Target, a bacterial DUF4160 domain-containing protein (possibly one domain of it): MPTVLNVFGYRFFFYSNDHDPPHIHVEKGNATAKFLLRPIELVKSKGFGAKDLKEIRKFIELYQLTLERSWNEYFDNK

Starting nanobody (VHH): EVQLVESGGGLVRAGGSLRLSCAASLRTTNISNMVMGWFRQDPGKEREFVAAINMNTGVTSYPDSVKGRFTISKDNARNAVYLQMNNLKPEDTAVYYCAVHIVYAGTGETKDYWGQGTQVTVSS

Here is the predicted structure of the unmutated complex.
């Protein structure tokens, strides 16, 4: 599971066998979430509150180009 | 390593304004991405995100609680960010921490750095 970013206590990562559509997994402590990248959309969450999920979305916005590039470089040879 | 110097906090009446400053002292040139911003914390609570700017792209982000009232800006020549806080409310009272997130070129390693904090107090 390659780590893409560690940002202010949040770990953003892919599973090695992930597939389209482009997405990112997020964890902090025991909490986890999955977001699509295009458009940015919460898919599922466990352990995060609503305030945390809004904050995570804001970080994904800040890093969207980095996250998309990392996805493409890891999974996509197109 | 990175050292952060914060300034600009203080006591202000509700409805007033303050401008916070934070400069990063960088000893390395191998940075591929840098985000700088501000968090705040009341005693006994978790830190709350306030504002950030991607120093490379200029993309800014704010939570709903400060959107329209706070503005972050950058000065890449000084590796500095500024937080203009307008229409301050008593609930904005907190210690404000400058923070920087760095992605290092080559390795892709990331690091967070935190300032020591500056007190902002908004009186009724």

The site combined a strand and loop, target V4 to G9, with a helical surface bearing target K58, L62 and Y63. The nanobody's CDR2 lay against target L62, while CDR3 hydrogen-bonded to the backbone of target N6 and F8. Binder F39, A99, H101, D112 and W114 gathered around target F8. Residues are numbered sequentially along each chain, not by an antibody scheme.

All structures and binding changes here were predicted by computation, and none was confirmed by measurement. Each trial swapped binder residues in the best design so far and was compared with it.

## Trial 1: N54I and S61W

With N54I and S61W in CDR2, predicted affinity was far lower. Binder N54 had hydrogen-bonded to the backbone of target L62, and binder S61 had rested against that leucine. The variant had no reliable pose. Isoleucine's side chain cannot hydrogen-bond and tryptophan needs much more room, so either swap could have been responsible.

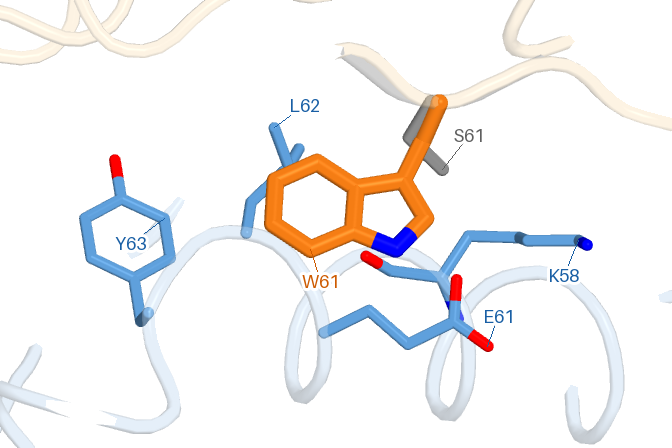
S61W near target K58, E61, L62 and Y63, with the variant laid onto the earlier pose (old side chain gray, new one orange, target residues blue). In every panel, a dashed line is a polar contact in that particular model; the text follows the consensus of the predictions, so the two can differ.

## Trial 2: H101V

H101V in CDR3 left predicted affinity about the same. Valine still touched target V7 and F8, but gave up histidine's hydrogen bond to the target N6 backbone and its contacts with target Y63. Binder D112 also lost its bond to target F8. The contacts do not explain why this cost so little. H101 stayed.

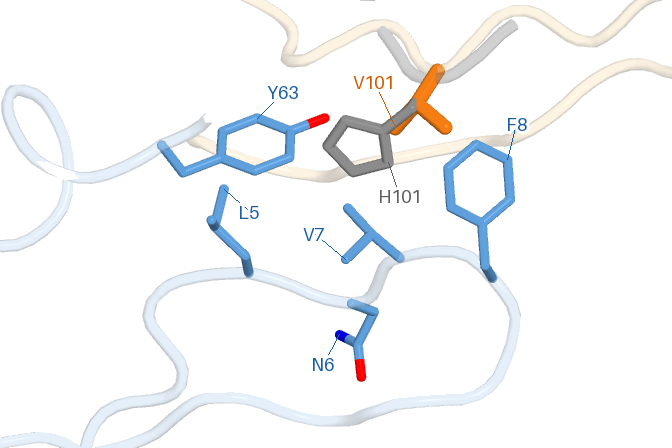
H101V with target L5, N6, V7, F8 and Y63.

## Trial 3: S61L

The CDR2 swap S61L was predicted to bind worse. Serine had fitted against target L62, whereas the leucine variant could not be placed with confidence. A hydrophobic partner for a leucine seems natural, but this one may have been too long for the space.

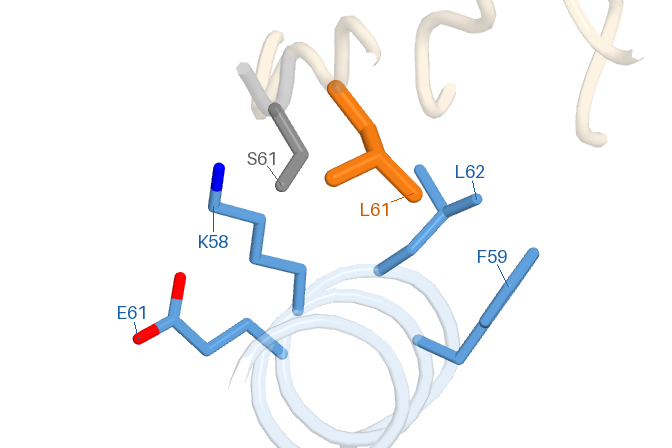
S61L beside target K58, F59, E61 and L62.

## Trial 4: V100A

V100A in CDR3 had essentially no predicted effect and was not kept. Both side chains only grazed target F8, so trimming the valine removed little from the interface. Binder K67 no longer sat close to the like-charged target K58, without evident benefit.

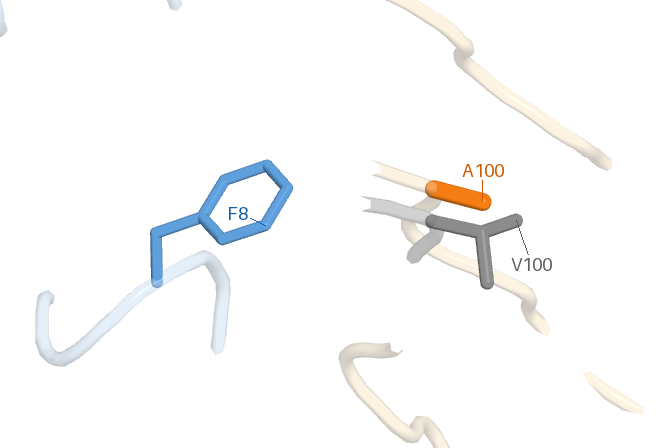
V100A near target F8.

## Trial 5: I53T and V103L

Together, I53T in CDR2 and V103L in CDR3 were expected to enhance affinity. Binder residue 53 barely reached target L62 before or after. At binder position 103, valine had only brushed target L5, while the longer leucine packed against it. That hydrophobic contact is a plausible explanation, though neither swap was tested alone. Both entered the best design so far.

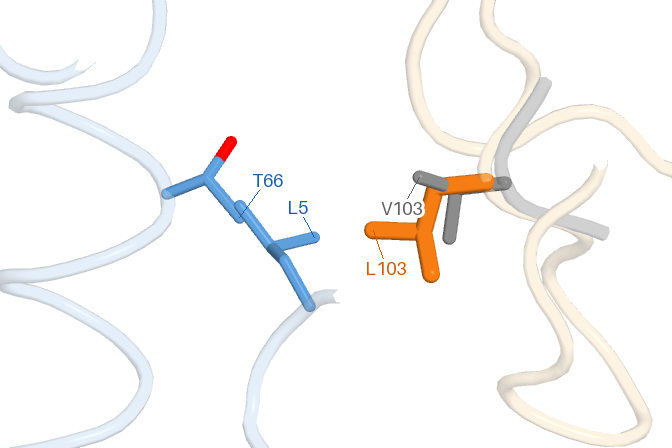
V103L with target L5 and T66.

## Trial 6: T57L and D112L

The predicted effect of T57L in CDR2 and D112L in CDR3 was strongly negative. Binder L57 turned a glancing touch on target L65 into packing. However, binder D112 had packed on target F8 and hydrogen-bonded to its backbone, and leucine merely skimmed target V7. The pose shifted, separating binder A99 from target F8 and binder H101 from target N6 and V7. The new contact apparently could not offset these losses.

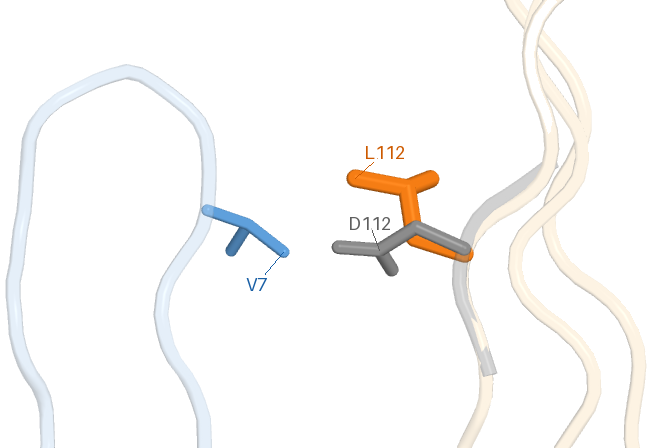
D112L near target V7, with the old binder laid onto the new pose.

## Trial 7: V100D and L103D

Placing V100D and L103D in CDR3 lowered predicted affinity. Binder residue 100 remained at the fringe of target F8. Binder D103 only grazed target L5 and Y63, giving up leucine's packing on the former, although binder D112 gained contact with target V7. Charged groups are costly to shield from water beside nonpolar surfaces, which could apply to either new aspartate.

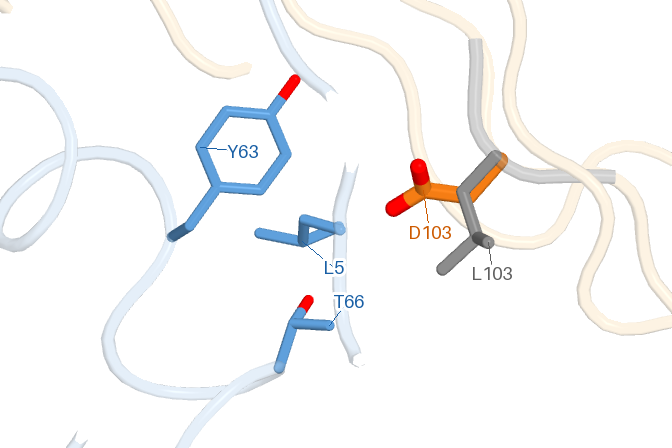
L103D with target L5, Y63 and T66.

## Trial 8: S61T

S61T in CDR2 was predicted to bind about as well as the best design so far. Threonine kept serine's contact with target L62 and, with its extra methyl group, also reached target K58. A small branched side chain seemed to fit, but the added contact brought no clear gain, and the swap was dropped.

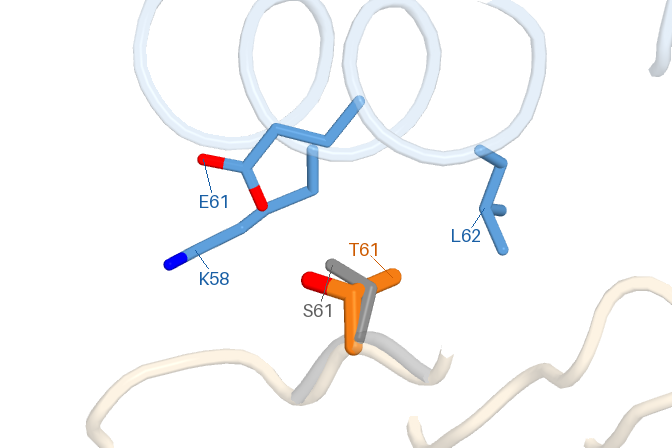
S61T beside target K58, E61 and L62.

## Trial 9: L103V and D112W

The CDR3 pair L103V and D112W was expected to reduce affinity sharply. Binder residue 103 moved from target L5 to T66. Tryptophan lost aspartate's hold on target F8 and lay only loosely near target N6, V7, F8 and Y63. Binder V59 gained target E61, but binder A99 and H101 lost the same contacts as in trial 6. That repetition suggests, without isolating it, a role for binder D112 in seating CDR3.

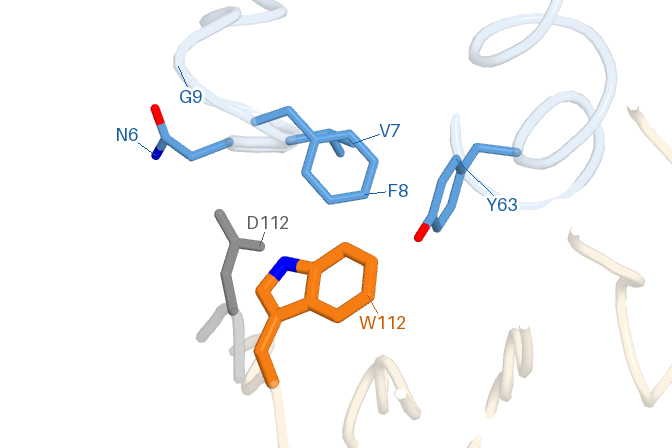
D112W with target N6, V7, F8, G9 and Y63.

## Trial 10: D112I

With D112I alone, predicted affinity was lower. Unlike aspartate at target F8, isoleucine found no stable partner. The nanobody shifted, so that binder S32 met target R69 and binder N33 met target L65 and T66. Meanwhile binder V59 left target L62, binder A99 left target F8, and binder H101 lost its bond to target N6. Replacing the aspartate was thus enough to disturb the modelled interface.

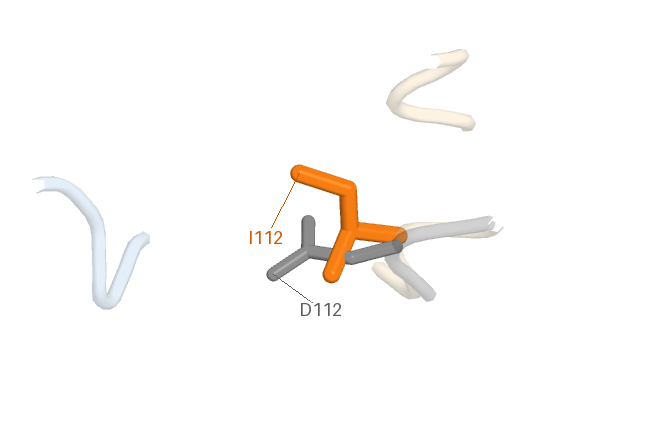
D112I with the old binder laid onto the new pose and no target residue close enough to draw.

## Trial 11: S61V

S61V in CDR2 had a positive predicted effect. Where serine had touched only target L62, valine packed on target K58 as well, and binder V35 gained contact with target L62. Threonine had a similar shape and reach, so the advantage may lie in replacing its hydroxyl with a methyl, which suits leucine and the hydrocarbon stem of lysine. V61 joined the best design so far.

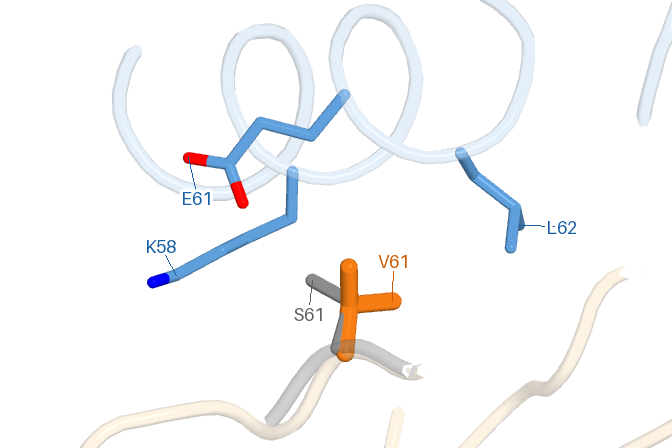
S61V beside target K58, E61 and L62.

## Trial 12: V100I and T110V

Combining V100I and T110V in CDR3 gave much lower predicted affinity. Binder residue 100 lost its faint touch on target F8. Binder T110 had packed on target L5 and hydrogen-bonded to the target N6 backbone, while valine, lacking the hydroxyl, barely met target V4 and L5. Binder L103 also left target L5. A new backbone hydrogen bond from binder Y62 and a salt bridge from binder D64, both to target K58, did not compensate. Loosening along the strand is a likely cause, but the swaps were not separated.

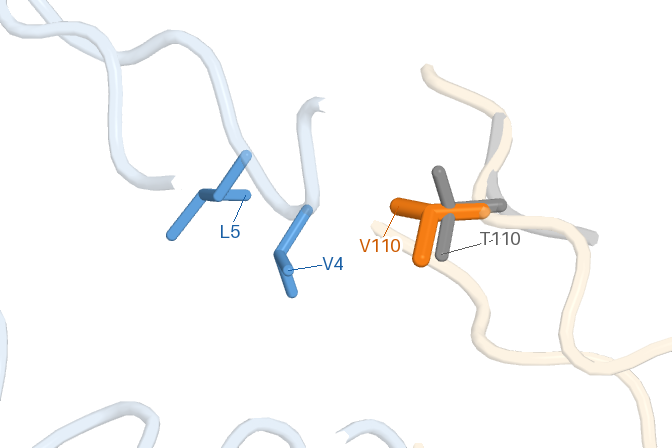
T110V near target V4 and L5, with the old binder laid onto the new pose.

## Trial 13: V100G

V100G in CDR3 was expected to reduce affinity. Glycine, like valine, hardly touched target F8, but binder L103 moved from target L5 to Y63. Since alanine had been tolerated here, glycine's extra backbone freedom may have unsettled the loop. A residue can matter while making almost no contact itself.

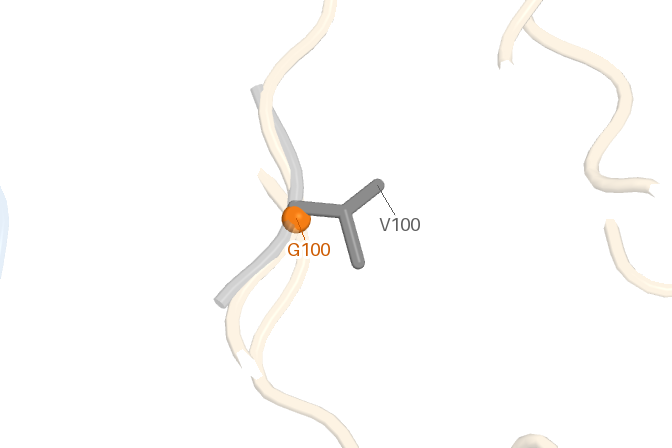
V100G, with no target residue close enough to draw.

## Trial 14: D112I

Tried in the design carrying V61, D112I was predicted to bind far worse. Aspartate's packing and hydrogen bond at target F8 gave way to a slight touch on target V7. Binder A99 again lost target F8, binder H101 lost its bond to target N6, and framework F49 of the binder left target E55. Binder L103 gained target T66, apparently a poor exchange.

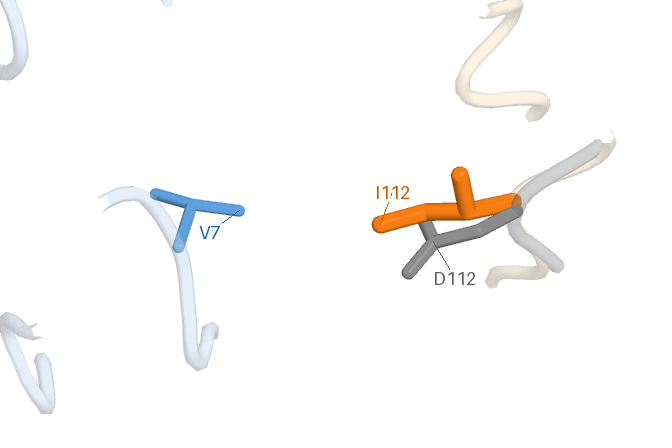
D112I near target V7, with the old binder laid onto the new pose.

## Trial 15: A52K

The CDR2 swap A52K had a large negative predicted effect. Lysine kept alanine's contact with target L62 and added a hydrogen bond to target Y63, but the pose shifted. Binder N33 reached target L65 and T66, and binder F49 traded target E55 for F8. Binder A99 lost target F8, and binder H101 its bond to target N6. A long, charged side chain probably could not fit here without displacing the nanobody.

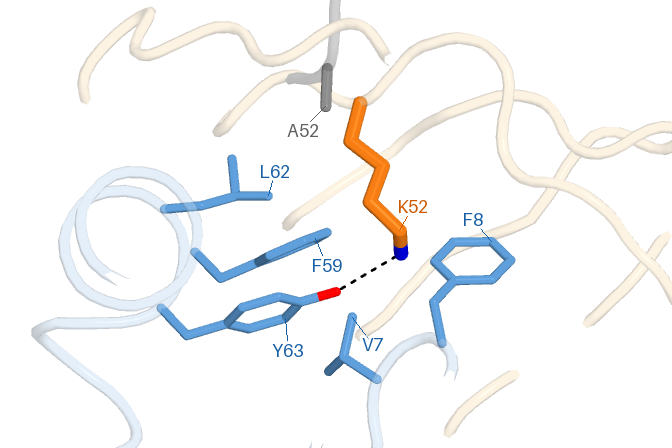
A52K among target V7, F8, F59, L62 and Y63.

## Trial 16: V61S and L103I

Predicted affinity was roughly unchanged by V61S in CDR2 and L103I in CDR3. Serine still packed on target L62 and replaced valine's packing on target K58 with a hydrogen bond to its backbone. Isoleucine left target L5 and barely reached target T66, while binder V35 lost target L62. The new bond may have offset some lost packing, but the contacts do not fully explain the tie. V61 and L103 stayed.

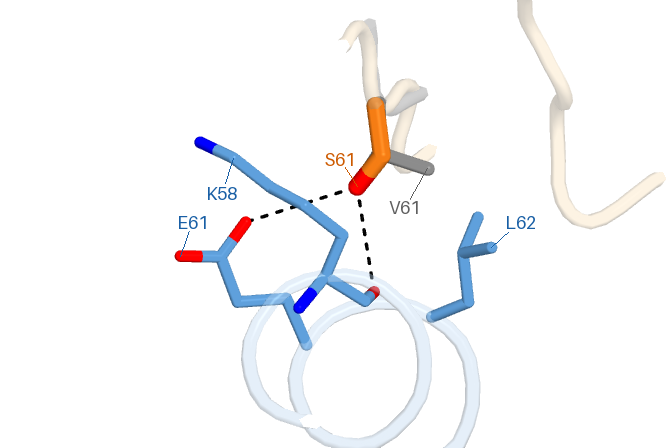
V61S beside target K58, E61 and L62.

## Trial 17: V61E and H101M

The variant with V61E in CDR2 and H101M in CDR3 was predicted to bind much worse. The new glutamate touched target K58, but lost target L62 and sat near the like-charged target E61. Methionine packed on target Y63 and T66, abandoning histidine's hydrogen bonds and its contacts with target V7 and F8. Binder F49 left target E55, and binder A99 left target F8. Charge repulsion and a displaced CDR3 could each have contributed.

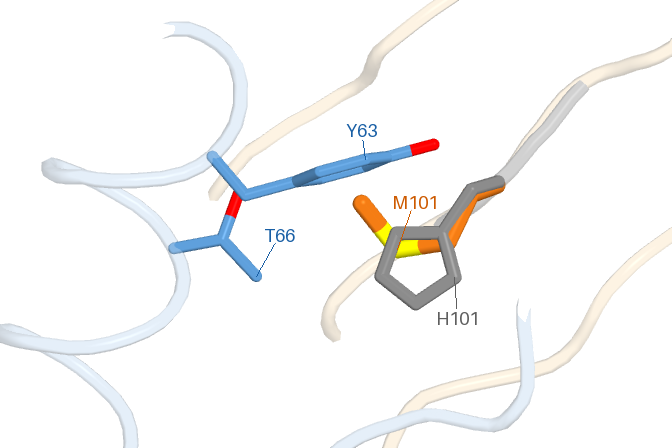
H101M with target Y63 and T66, the old binder laid onto the new pose.

## Trial 18: T110N

With T110N in CDR3, predicted affinity was higher. Asparagine preserved threonine's packing on target L5 and its hydrogen bond to the target N6 backbone, and also bonded to the backbone of target V4. An amide can both donate and accept hydrogen bonds, which probably suited this exposed strand. N110 was carried into the best design so far.

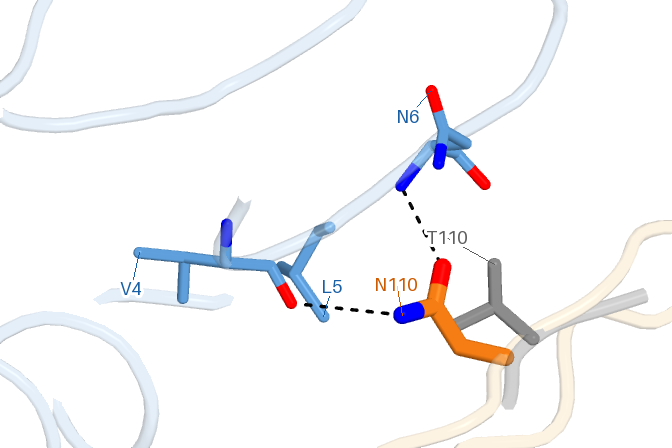
T110N along target V4, L5 and N6.

## Trial 19: D112I

In the design carrying N110, D112I was expected to reduce affinity greatly. Aspartate had packed on target V7 and F8 and bonded to the latter's backbone, whereas isoleucine only brushed target N6. Binder V59 and L103 gained target E61 and T66, respectively, but binder F49, A99 and H101 suffered the same losses as in trial 14. The asparagine nearby did not make the aspartate dispensable.

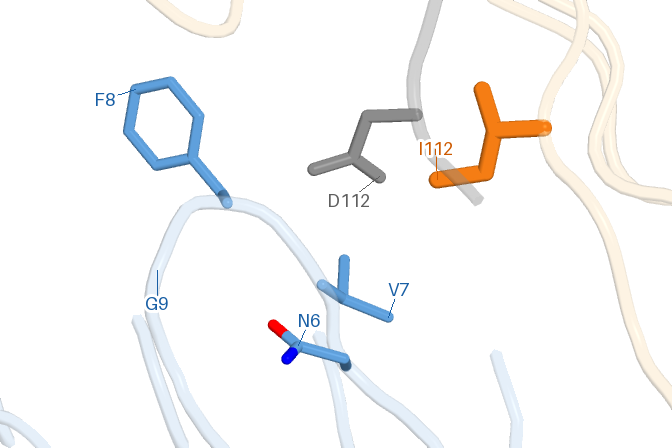
D112I with target N6, V7, F8 and G9.

## The final design

The best design overall came from trial 18: EVQLVESGGGLVRAGGSLRLSCAASLRTTNISNMVMGWFRQDPGKEREFVAATNMNTGVTVYPDSVKGRFTISKDNARNAVYLQMNNLKPEDTAVYYCAVHILYAGTGENKDYWGQGTQVTVSS

It carried I53T, S61V, V103L and T110N, had a confidently modelled interface, and was predicted to bind far better than the starting nanobody.

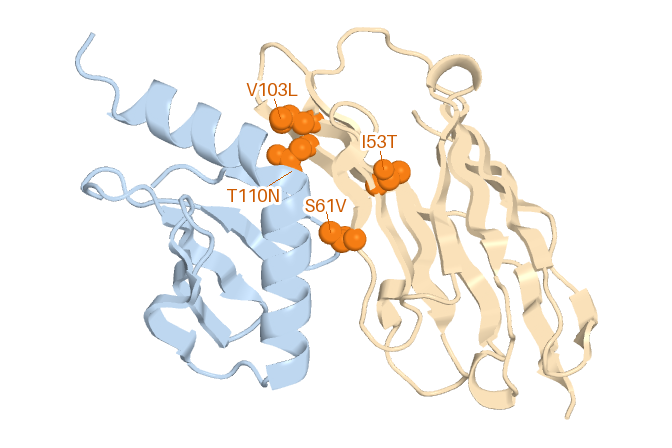
The final complex, with the target pale blue, the binder pale orange and side chains that differ from the start as orange spheres.

## What this target wants

Along the target's strand and loop, the predictions favor polar side chains that can bond to backbone: asparagine at binder position 110 and aspartate at 112. Every hydrophobic replacement of D112 came with lower predicted affinity, probably through a wider unseating of CDR3, since losing its hydrogen bond was tolerated in trial 2. Target F8 stayed surrounded by binder F39, A99, H101, D112 and W114, though valine could stand in for H101. Leucine at binder position 103 packed on target L5, but its benefit was never isolated.

On the helix, the predictions favor compact side chains around target L62, with alanine at binder position 52 and valine at 61. Binder V35 and V59 completed that patch, and binder N54 bonded to the target L62 backbone.

They argue against lysine at binder position 52, leucine at 61 and glycine at 100. Paired swaps also cast doubt on tryptophan or glutamate at 61, aspartate at 100 or 103, and valine at 110. Above all, they favor swaps that preserve the seating around target F8, because contacts gained elsewhere never made up for losing it.